# Mutating a minibinder against sea bream interleukin-18

Target, interleukin-18 from Sparus aurata: MHDISGVTTCFSIKDGDLVDDSFAKSVYQACGLLIRGNNNKFLVLSDENEFKAQTLTGTQPECKFNIQFYNDSTLDGRNGRPVMLYANKANGKKMMVSCNDRHEIVPEEMEQLPAAIGVQRHSAVFYRTEVPFSKSNYMLESSMYQNNFLGFKQEESNHTLSKLVLFPVGKDEVDDRCVINFSQ

Starting binder, 64 residues: SPDDQIVLSLAPDIPVSAYLDFLDFLFDQNFFRRGGRTTEQIAEELAERYRRRFGIEPDVEVRR

Co-folded model of the target and the binder:
Amino acid sequence: MHDISGVTTCFSIKDGDLVDDSFAKSVYQACGLLIRGNNNKFLVLSDENEFKAQTLTGTQPECKFNIQFYNDSTLDGRNGRPVMLYANKANGKKMMVSCNDRHEIVPEEMEQLPAAIGVQRHSAVFYRTEVPFSKSNYMLESSMYQNNFLGFKQEESNHTLSKLVLFPVGKDEVDDRCVINFSQ
Amino acid sequence: SPDDQIVLSLAPDIPVSAYLDFLDFLFDQNFFRRGGRTTEQIAEELAERYRRRFGIEPDVEVRR
């Protein structure tokens, strides 16, 4: 039995592509990634099922995340590749990075990911773009709230922790709080 | 009903950014549309593309 400690990608192969001229949506995911902000804090799903960012120590183990990729049938001209981000819970369910109607990042539990996303905005969908001249660094824009990007906000009561939030970022700007790294 | 799956494991010495660029390229090419291919044929084509891009044998598995 292999010890799977690295990044994997699962590709779901769909039937029906041969019947018409329209594109069938393709869905795949990359699993087992570390997500880090530019402040050397790593995204974790806490025992209370909340997303926090913290420095990893011997007593604070890493948390691996998965990226589900989607095709973009763009009606809005949005840049980037639509993705959903989640961690696996101990019970096998998925805890999604999602936003609510107050522009807050909240955990959302799902049993299964959608096989496809329509042309509408979705609370758990973000557009991933590369930071220019910066490999492995990305920005993640809410599909629900245009020009609002995932970022890490230091907690006032405990400076060793950060909260995952949405920050408004000007068009074509890079905000260091919203620069996110994916690694093994 | 579950789809057939292809599982690709990233070798430890390949940077995640290079790997994600590889996946983005395949995705933009509609590589994973079945298009009359068996899942095994797609897996073999994926392995060939990976070998060409990274110069090493990929760890590819088909699941049903």

The binder's first strand pairs with the target strand running through Val7, Thr9 and Phe11. Its first helix lies across a neighboring surface that includes the target's Tyr28, Leu33, Arg81, Arg128 and Tyr138.

All structures and binding outcomes here are computed, not measured. Each variant mutates the parent, meaning the best binder so far, and is compared with it.

## Leucine 20 to phenylalanine, phenylalanine 27 to leucine

Problem: In the binder's first helix, Leu20 touches target Tyr138, while Phe27 touches target Tyr28, Tyr70, Asn71 and Arg81. What does exchanging them do?

Solution: The exchange is predicted to stabilize the complex, and this variant becomes the parent. Phe20 reaches the target's Leu33, Ile67, Phe69, Arg128, Tyr138 and Phe182, while Leu27 keeps Tyr28 and Arg81. The ring probably fills a largely hydrophobic pocket, though the two mutations are not separated.

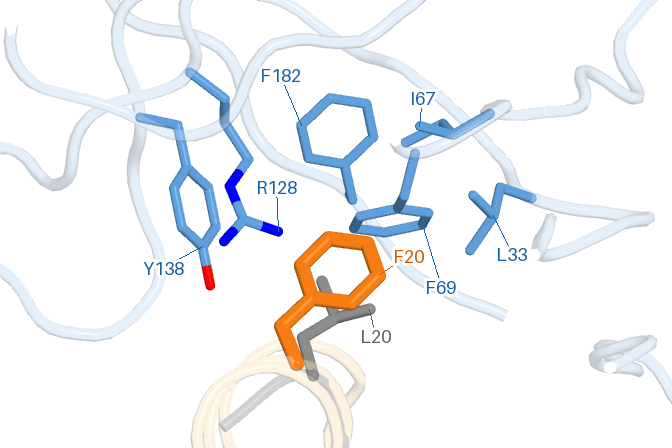
Leucine 20 to phenylalanine near target Leu33, Phe69, Tyr138 and Phe182, with the old side chain gray, the new orange and target residues blue. These views use one predicted model apiece and draw its polar contacts as dashes; some don't hold up in repeat predictions, and the text doesn't count them.

## Isoleucine 6 to phenylalanine, arginine 34 to glutamine, glycine 35 to serine

Problem: Binder strand residue Ile6 touches target Phe11 and Ile13. In a loop, Arg34 forms a salt bridge with target Asp15, and Gly35 has no lasting contact. How does this trio fare?

Solution: The prediction is essentially unchanged, so the parent stays. Phe6 keeps the same partners, Gln34 trades the salt bridge for contact with target Ile13, and Ser35 remains free. That bridge appears dispensable here.

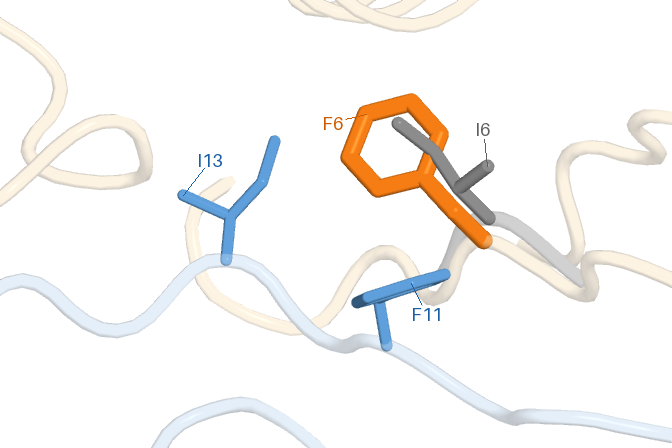
Isoleucine 6 to phenylalanine beside target Phe11 and Ile13.

## Glutamine 5 to arginine

Problem: Gln5, on the binder's first strand, grazes target Cys10, Phe11 and Ser12. Does a positive charge matter here?

Solution: The variant comes out level in the prediction and is not kept. Arg5 rests against target Cys10 but finds no salt bridge.

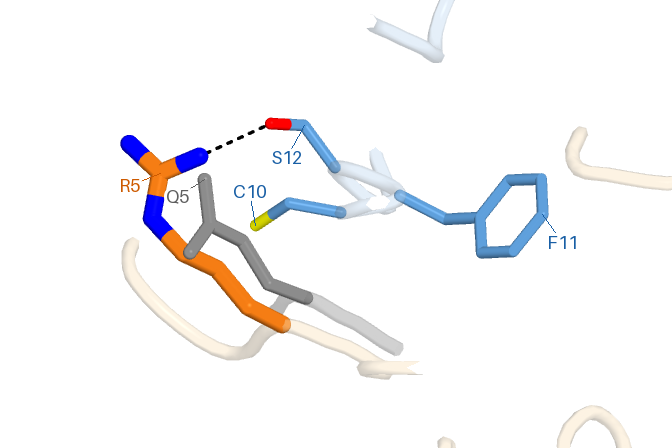
Glutamine 5 to arginine beside target Cys10, Phe11 and Ser12.

## Phenylalanine 20 to arginine, arginine 33 to leucine

Problem: Binder Phe20 occupies the pocket by target Phe69, and loop residue Arg33 pairs with target Asp20. What follows from moving the charge?

Solution: A large predicted loss follows, and the variant is dropped. It has no reliable placement on the target. Burying arginine among hydrophobic residues near target Arg128 is a likely cost, though losing the loop's salt bridge may contribute.

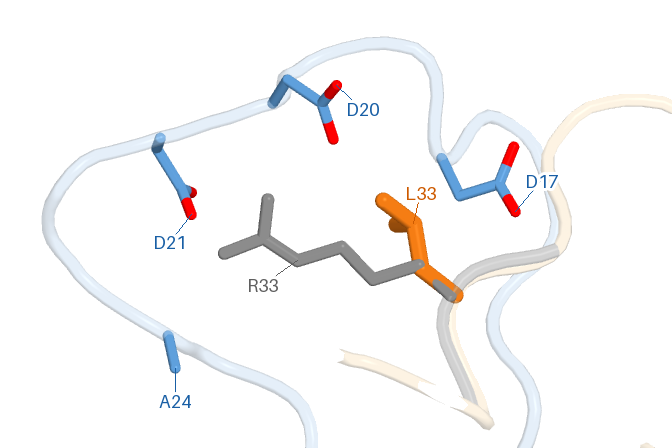
Arginine 33 to leucine, overlaid on the parent's pose, near target Asp17, Asp20 and Asp21.

## Alanine 11 to glycine

Problem: Binder loop residue Ala11 hydrogen-bonds through its backbone to target Gln184. Does its methyl group count?

Solution: Predicted binding hardly moves, and the parent stands. Gly11 keeps the bond, which needs no side chain.

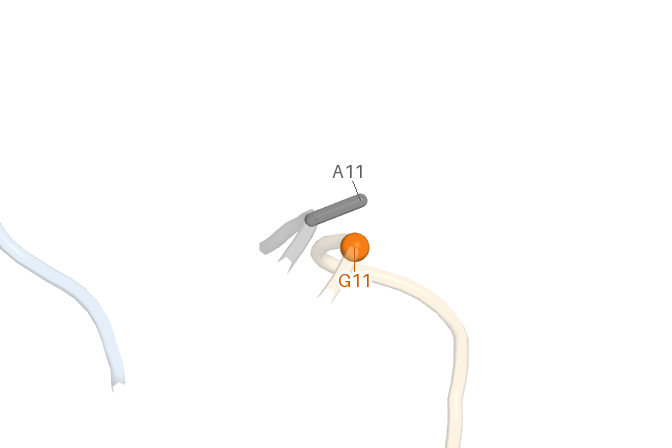
Alanine 11 to glycine, with no target residue close enough to draw.

## Serine 17 to proline

Problem: Near the start of the binder's first helix, Ser17 brushes target Lys135, Ser136 and Tyr138. How does proline fare there?

Solution: Proline comes out ahead in the prediction and enters the parent. It sits against target Ser136 and Tyr138. A helix's first turn accommodates proline well, so the ring may add contact while steadying the backbone.

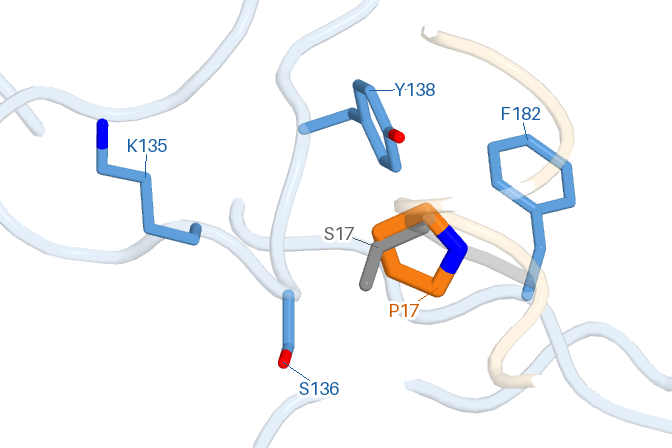
Serine 17 to proline near target Lys135, Ser136, Tyr138 and Phe182.

## Glutamine 5 to methionine, aspartate 24 to glutamine, arginine 34 to tyrosine

Problem: Binder Gln5 touches target Cys10, and Arg34 meets target Ile13 and Asp15. In the first helix, Asp24 forms salt bridges with target Arg81 and Arg128 and hydrogen-bonds to Tyr28. What happens when all three change?

Solution: The mutations are predicted to destabilize the complex severely, leaving no dependable pose, and are discarded. Since binder positions 5 and 34 have tolerated other substitutions, suspicion falls on neutralizing Asp24.

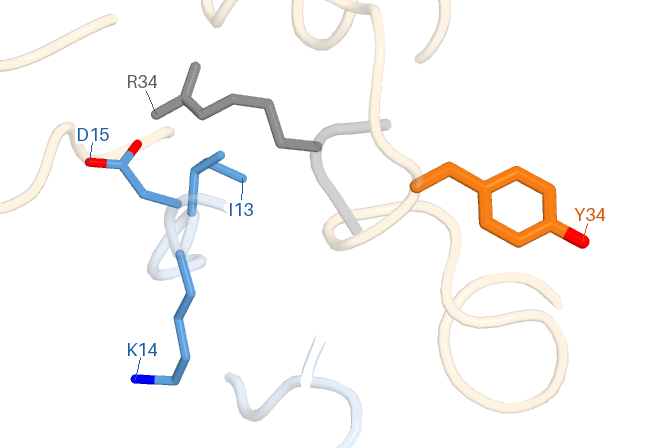
Arginine 34 to tyrosine, overlaid on the parent's pose, near target Ile13, Lys14 and Asp15.

## Aspartate 13 to alanine, aspartate 24 to glutamate

Problem: Binder loop residue Asp13 skims target Gln184, while Asp24 engages target Tyr28, Arg81 and Arg128. What is the effect of trimming one and lengthening the other?

Solution: The variant falls behind in the prediction and is set aside. Glu24 retains only target Arg128, and Ala13 has no lasting contact. The longer acid may fit poorly between the arginines, although binder Pro12 also loses its backbone bond to target Gln184.

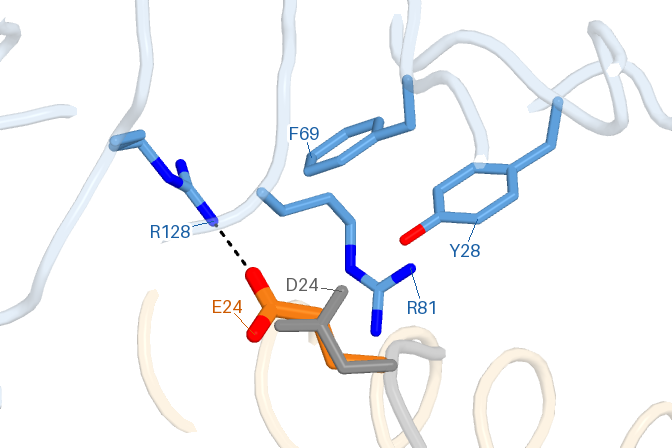
Aspartate 24 to glutamate among target Tyr28, Phe69, Arg81 and Arg128.

## Glutamine 29 to arginine

Problem: Gln29, at the end of the binder's first helix, makes no persistent target contact. Does arginine change anything?

Solution: The predicted result is a tie, so the parent remains. Arg29 also stays clear of the target, which probably explains the indifference.

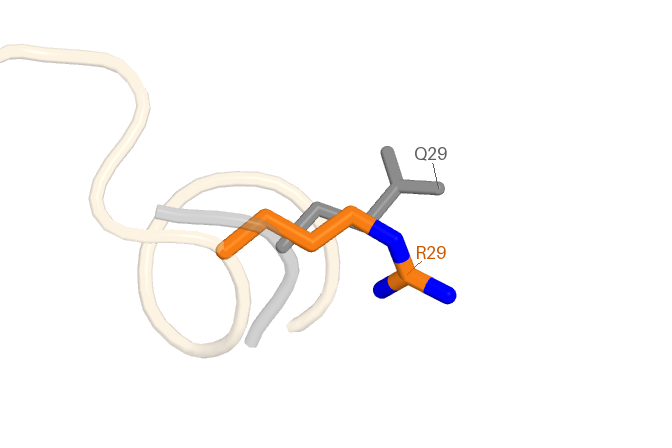
Glutamine 29 to arginine, with no target residue within drawing range.

## Isoleucine 6 to valine, phenylalanine 20 to arginine, aspartate 24 to tyrosine

Problem: Binder Ile6 touches target Phe11 and Ile13, Phe20 sits in the pocket, and Asp24 pairs with target Arg81 and Arg128. How does the complex respond?

Solution: It suffers a large predicted loss, and the variant, which finds no settled position, is dropped. Charging the pocket residue and removing the acid are both plausible causes, but their shares cannot be separated.

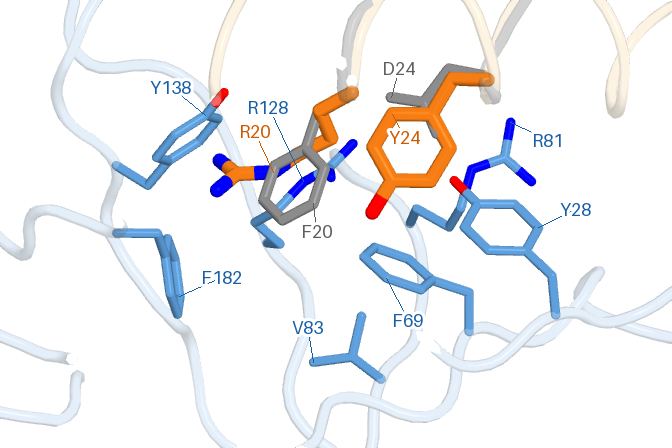
Phenylalanine 20 to arginine and aspartate 24 to tyrosine, overlaid on the parent's pose, near target Phe69, Arg81, Arg128 and Tyr138.

## Proline 2 to alanine, leucine 10 to serine, phenylalanine 32 to threonine

Problem: Binder Pro2 is free of the target. Strand residue Leu10 touches target Val7 and Gln184, and loop residue Phe32 touches target Phe11 and Ile13. What do smaller side chains do?

Solution: Together they bring a predicted gain and form the new parent. Ser10 makes backbone bonds with target Gly6 and Val7. Thr32 keeps the old partners, adds target Tyr28 and hydrogen-bonds to Ser26, while Ala2 stays free. The added bonds may explain the gain, but no mutation is isolated.

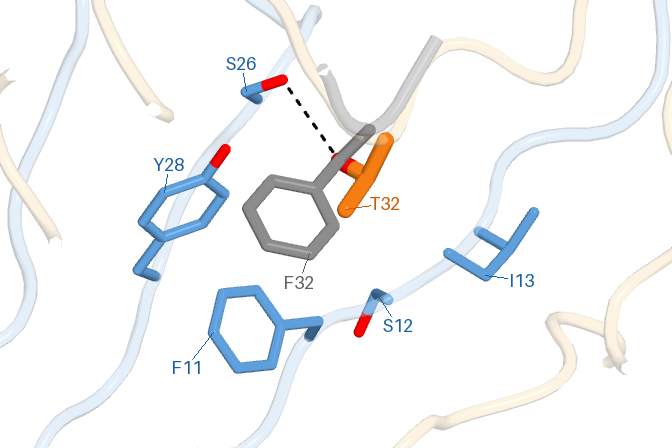
Phenylalanine 32 to threonine near target Phe11, Ile13, Ser26 and Tyr28.

## Glutamine 5 to arginine, threonine 32 to leucine

Problem: Binder Gln5 touches target Cys10. Thr32 lies against target Phe11, Ile13 and Tyr28 and bonds to Ser26. Where does this pair land?

Solution: It lands far behind in the prediction and is not kept. Arg5 still touches target Cys10, and Leu32 keeps the nonpolar contacts but loses the bonds to Ser26. As Arg5 alone was neutral in an earlier parent, the missing hydroxyl is the likelier cause.

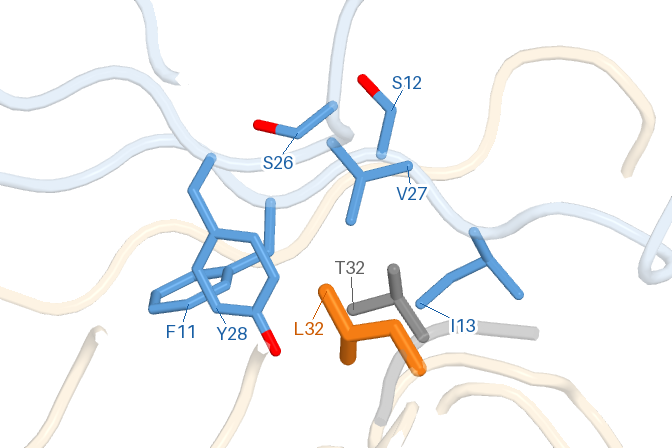
Threonine 32 to leucine near target Phe11, Ile13, Ser26 and Tyr28.

## Valine 7 to isoleucine

Problem: Val7, in the binder's pairing strand, only grazes target Thr9. What does an extra carbon do?

Solution: It is predicted to destabilize the complex sharply, so valine stays. Ile7 lightly touches target Thr8, Thr9 and Cys10, while backbone bonds from binder Ser10, Pro12 and Asp24 to target Val7, Gln184 and Arg81, respectively, disappear. The binder may shift, but local contacts do not explain so large an effect.

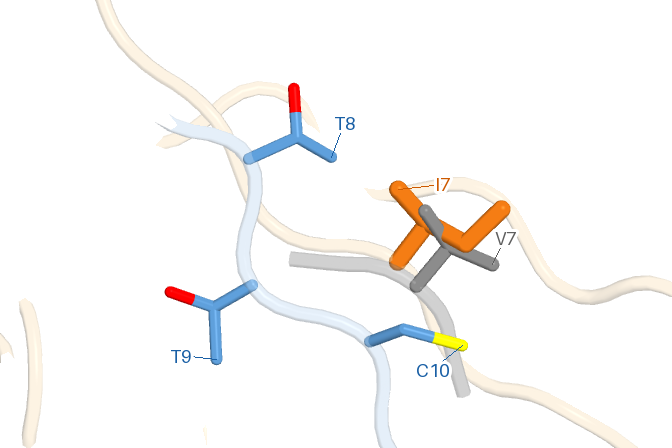
Valine 7 to isoleucine beside target Thr8, Thr9 and Cys10.

## Serine 9 to glutamate, aspartate 21 to serine

Problem: Binder strand residue Ser9 brushes target Val7 and Thr8, and helix residue Asp21 sits near the like-charged target Glu130. Does relocating the acid matter?

Solution: No clear predicted change results, and the parent is retained. Glu9 skims the target from Ser5 to Thr8, and Ser21 just reaches Glu130. Any repulsion relieved seems minor or offset.

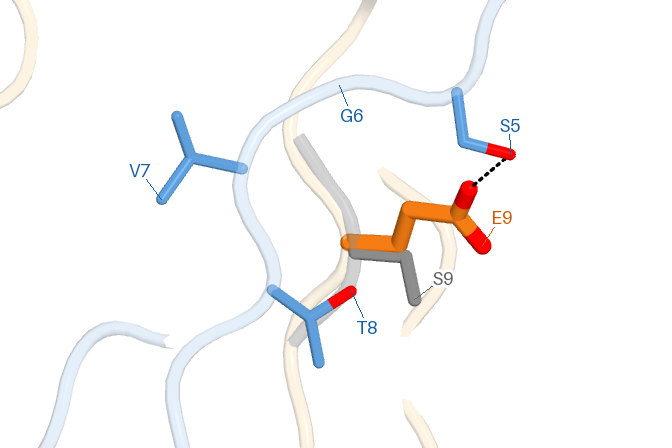
Serine 9 to glutamate beside target Ser5, Gly6, Val7 and Thr8.

## Valine 7 to isoleucine, tyrosine 19 to leucine

Problem: Binder Val7 grazes target Thr9, while helix residue Tyr19 touches target Val7 and hydrogen-bonds to Thr9. How does the combination fare?

Solution: This is a predicted loss, and neither mutation is kept. Ile7 meets target Thr8, and Leu19 keeps target Val7 without the hydrogen bond. Binder Ser10 and Pro12 again lose backbone bonds. Ile7 alone fares worse still, so Leu19 cannot clearly be blamed.

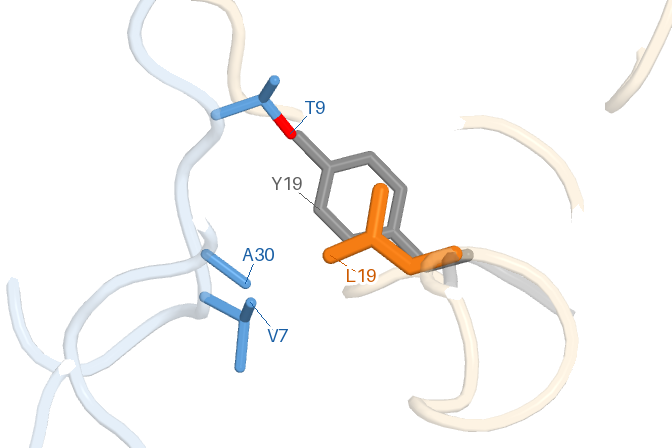
Tyrosine 19 to leucine near target Val7, Thr9 and Ala30.

## Leucine 8 to isoleucine

Problem: Binder Leu8 pairs through its backbone with target Thr9. Is its isomer equivalent?

Solution: The variant comes out far behind in the prediction and is discarded. Ile8 keeps the pairing and touches target Phe11, but binder Pro12, Asp24 and Asn30 lose hydrogen bonds to the target. Branching near the backbone may nudge the binder, although that is uncertain.

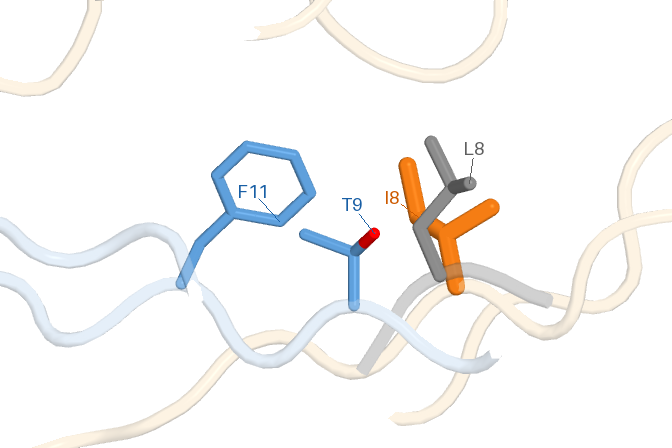
Leucine 8 to isoleucine beside target Thr9 and Phe11.

## Aspartate 13 to serine, glutamate 45 to glutamine

Problem: Binder Asp13 skims target Gln184, and Glu45, in the second helix, has no lasting target contact. What does removing both charges do?

Solution: The prediction shows a large loss, and the parent stays. Gln45 remains free. Ser13 bonds to the backbone of target Ser5 and touches Gly6, while binder Ser10 and Pro12 lose backbone bonds and Val16 leaves target Leu33. The loop may rearrange, but neither mutation is tested alone.

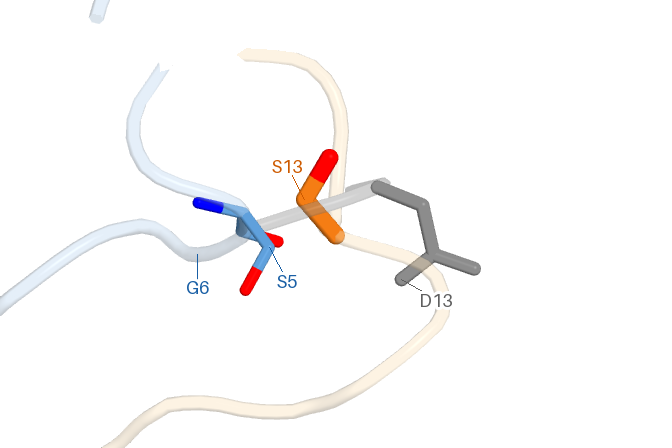
Aspartate 13 to serine beside target Ser5 and Gly6.

## Valine 7 to isoleucine, phenylalanine 20 to valine

Problem: Binder Val7 lightly touches target Thr9, and Phe20 spans the pocket from target Leu33 to Phe182. What do these hydrophobic swaps yield?

Solution: They are predicted to destabilize the complex greatly, with no trustworthy pose, and are dropped. Valine probably underfills the pocket, but Ile7 is costly by itself.

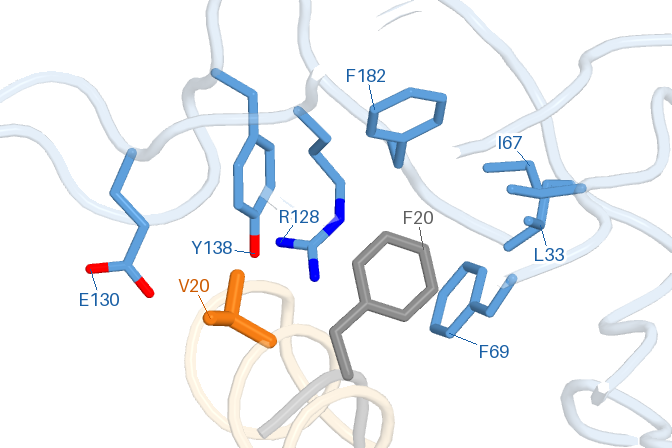
Phenylalanine 20 to valine, overlaid on the parent's pose, near target Leu33, Phe69, Tyr138 and Phe182.

## The resulting design

The best design carries proline 2 to alanine, leucine 10 to serine, serine 17 to proline, leucine 20 to phenylalanine, phenylalanine 27 to leucine and phenylalanine 32 to threonine. It comes out far ahead of the start, with a confidently predicted interface.

Final binder: SADDQIVLSSAPDIPVPAYFDFLDFLLDQNFTRRGGRTTEQIAEELAERYRRRFGIEPDVEVRR

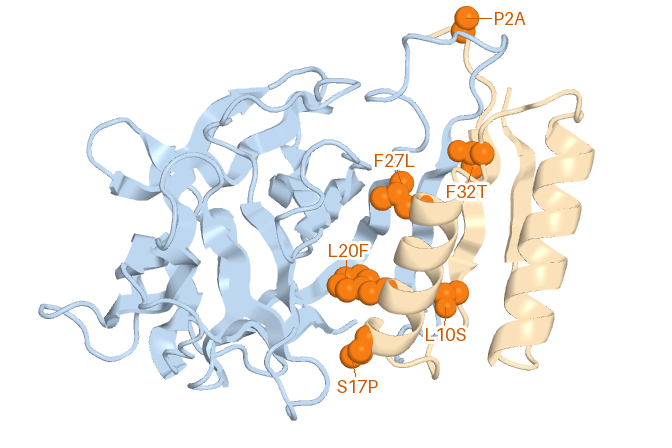
The final complex, with the target pale blue, the binder pale orange and side chains that differ from the start as orange spheres.

## What the target wants

The predictions favor a binder strand whose residues 4, 6, 8 and 10 pair with the target backbone from Ile13 to Gly6, with valine at 7 and leucine at 8.

On the binder's first helix, they favor proline at 17 against target Ser136, phenylalanine at 20 in the pocket by target Phe69 and Tyr138, and aspartate at 24 between target Arg81 and Arg128. Binder Val16, Leu23, Leu26 and Leu27 supply the surrounding hydrophobic contact. In the following loop, they favor threonine at 32, which offers nonpolar contact and a hydroxyl for target Ser26.

The predictions disfavor isoleucine at binder positions 7 and 8. Evidence from combined mutations also warns against a charged or small residue at 20, leucine at 32, and replacing Asp13 or Asp24. Binder positions 5, 9, 11, 21, 29 and 35 appear more forgiving.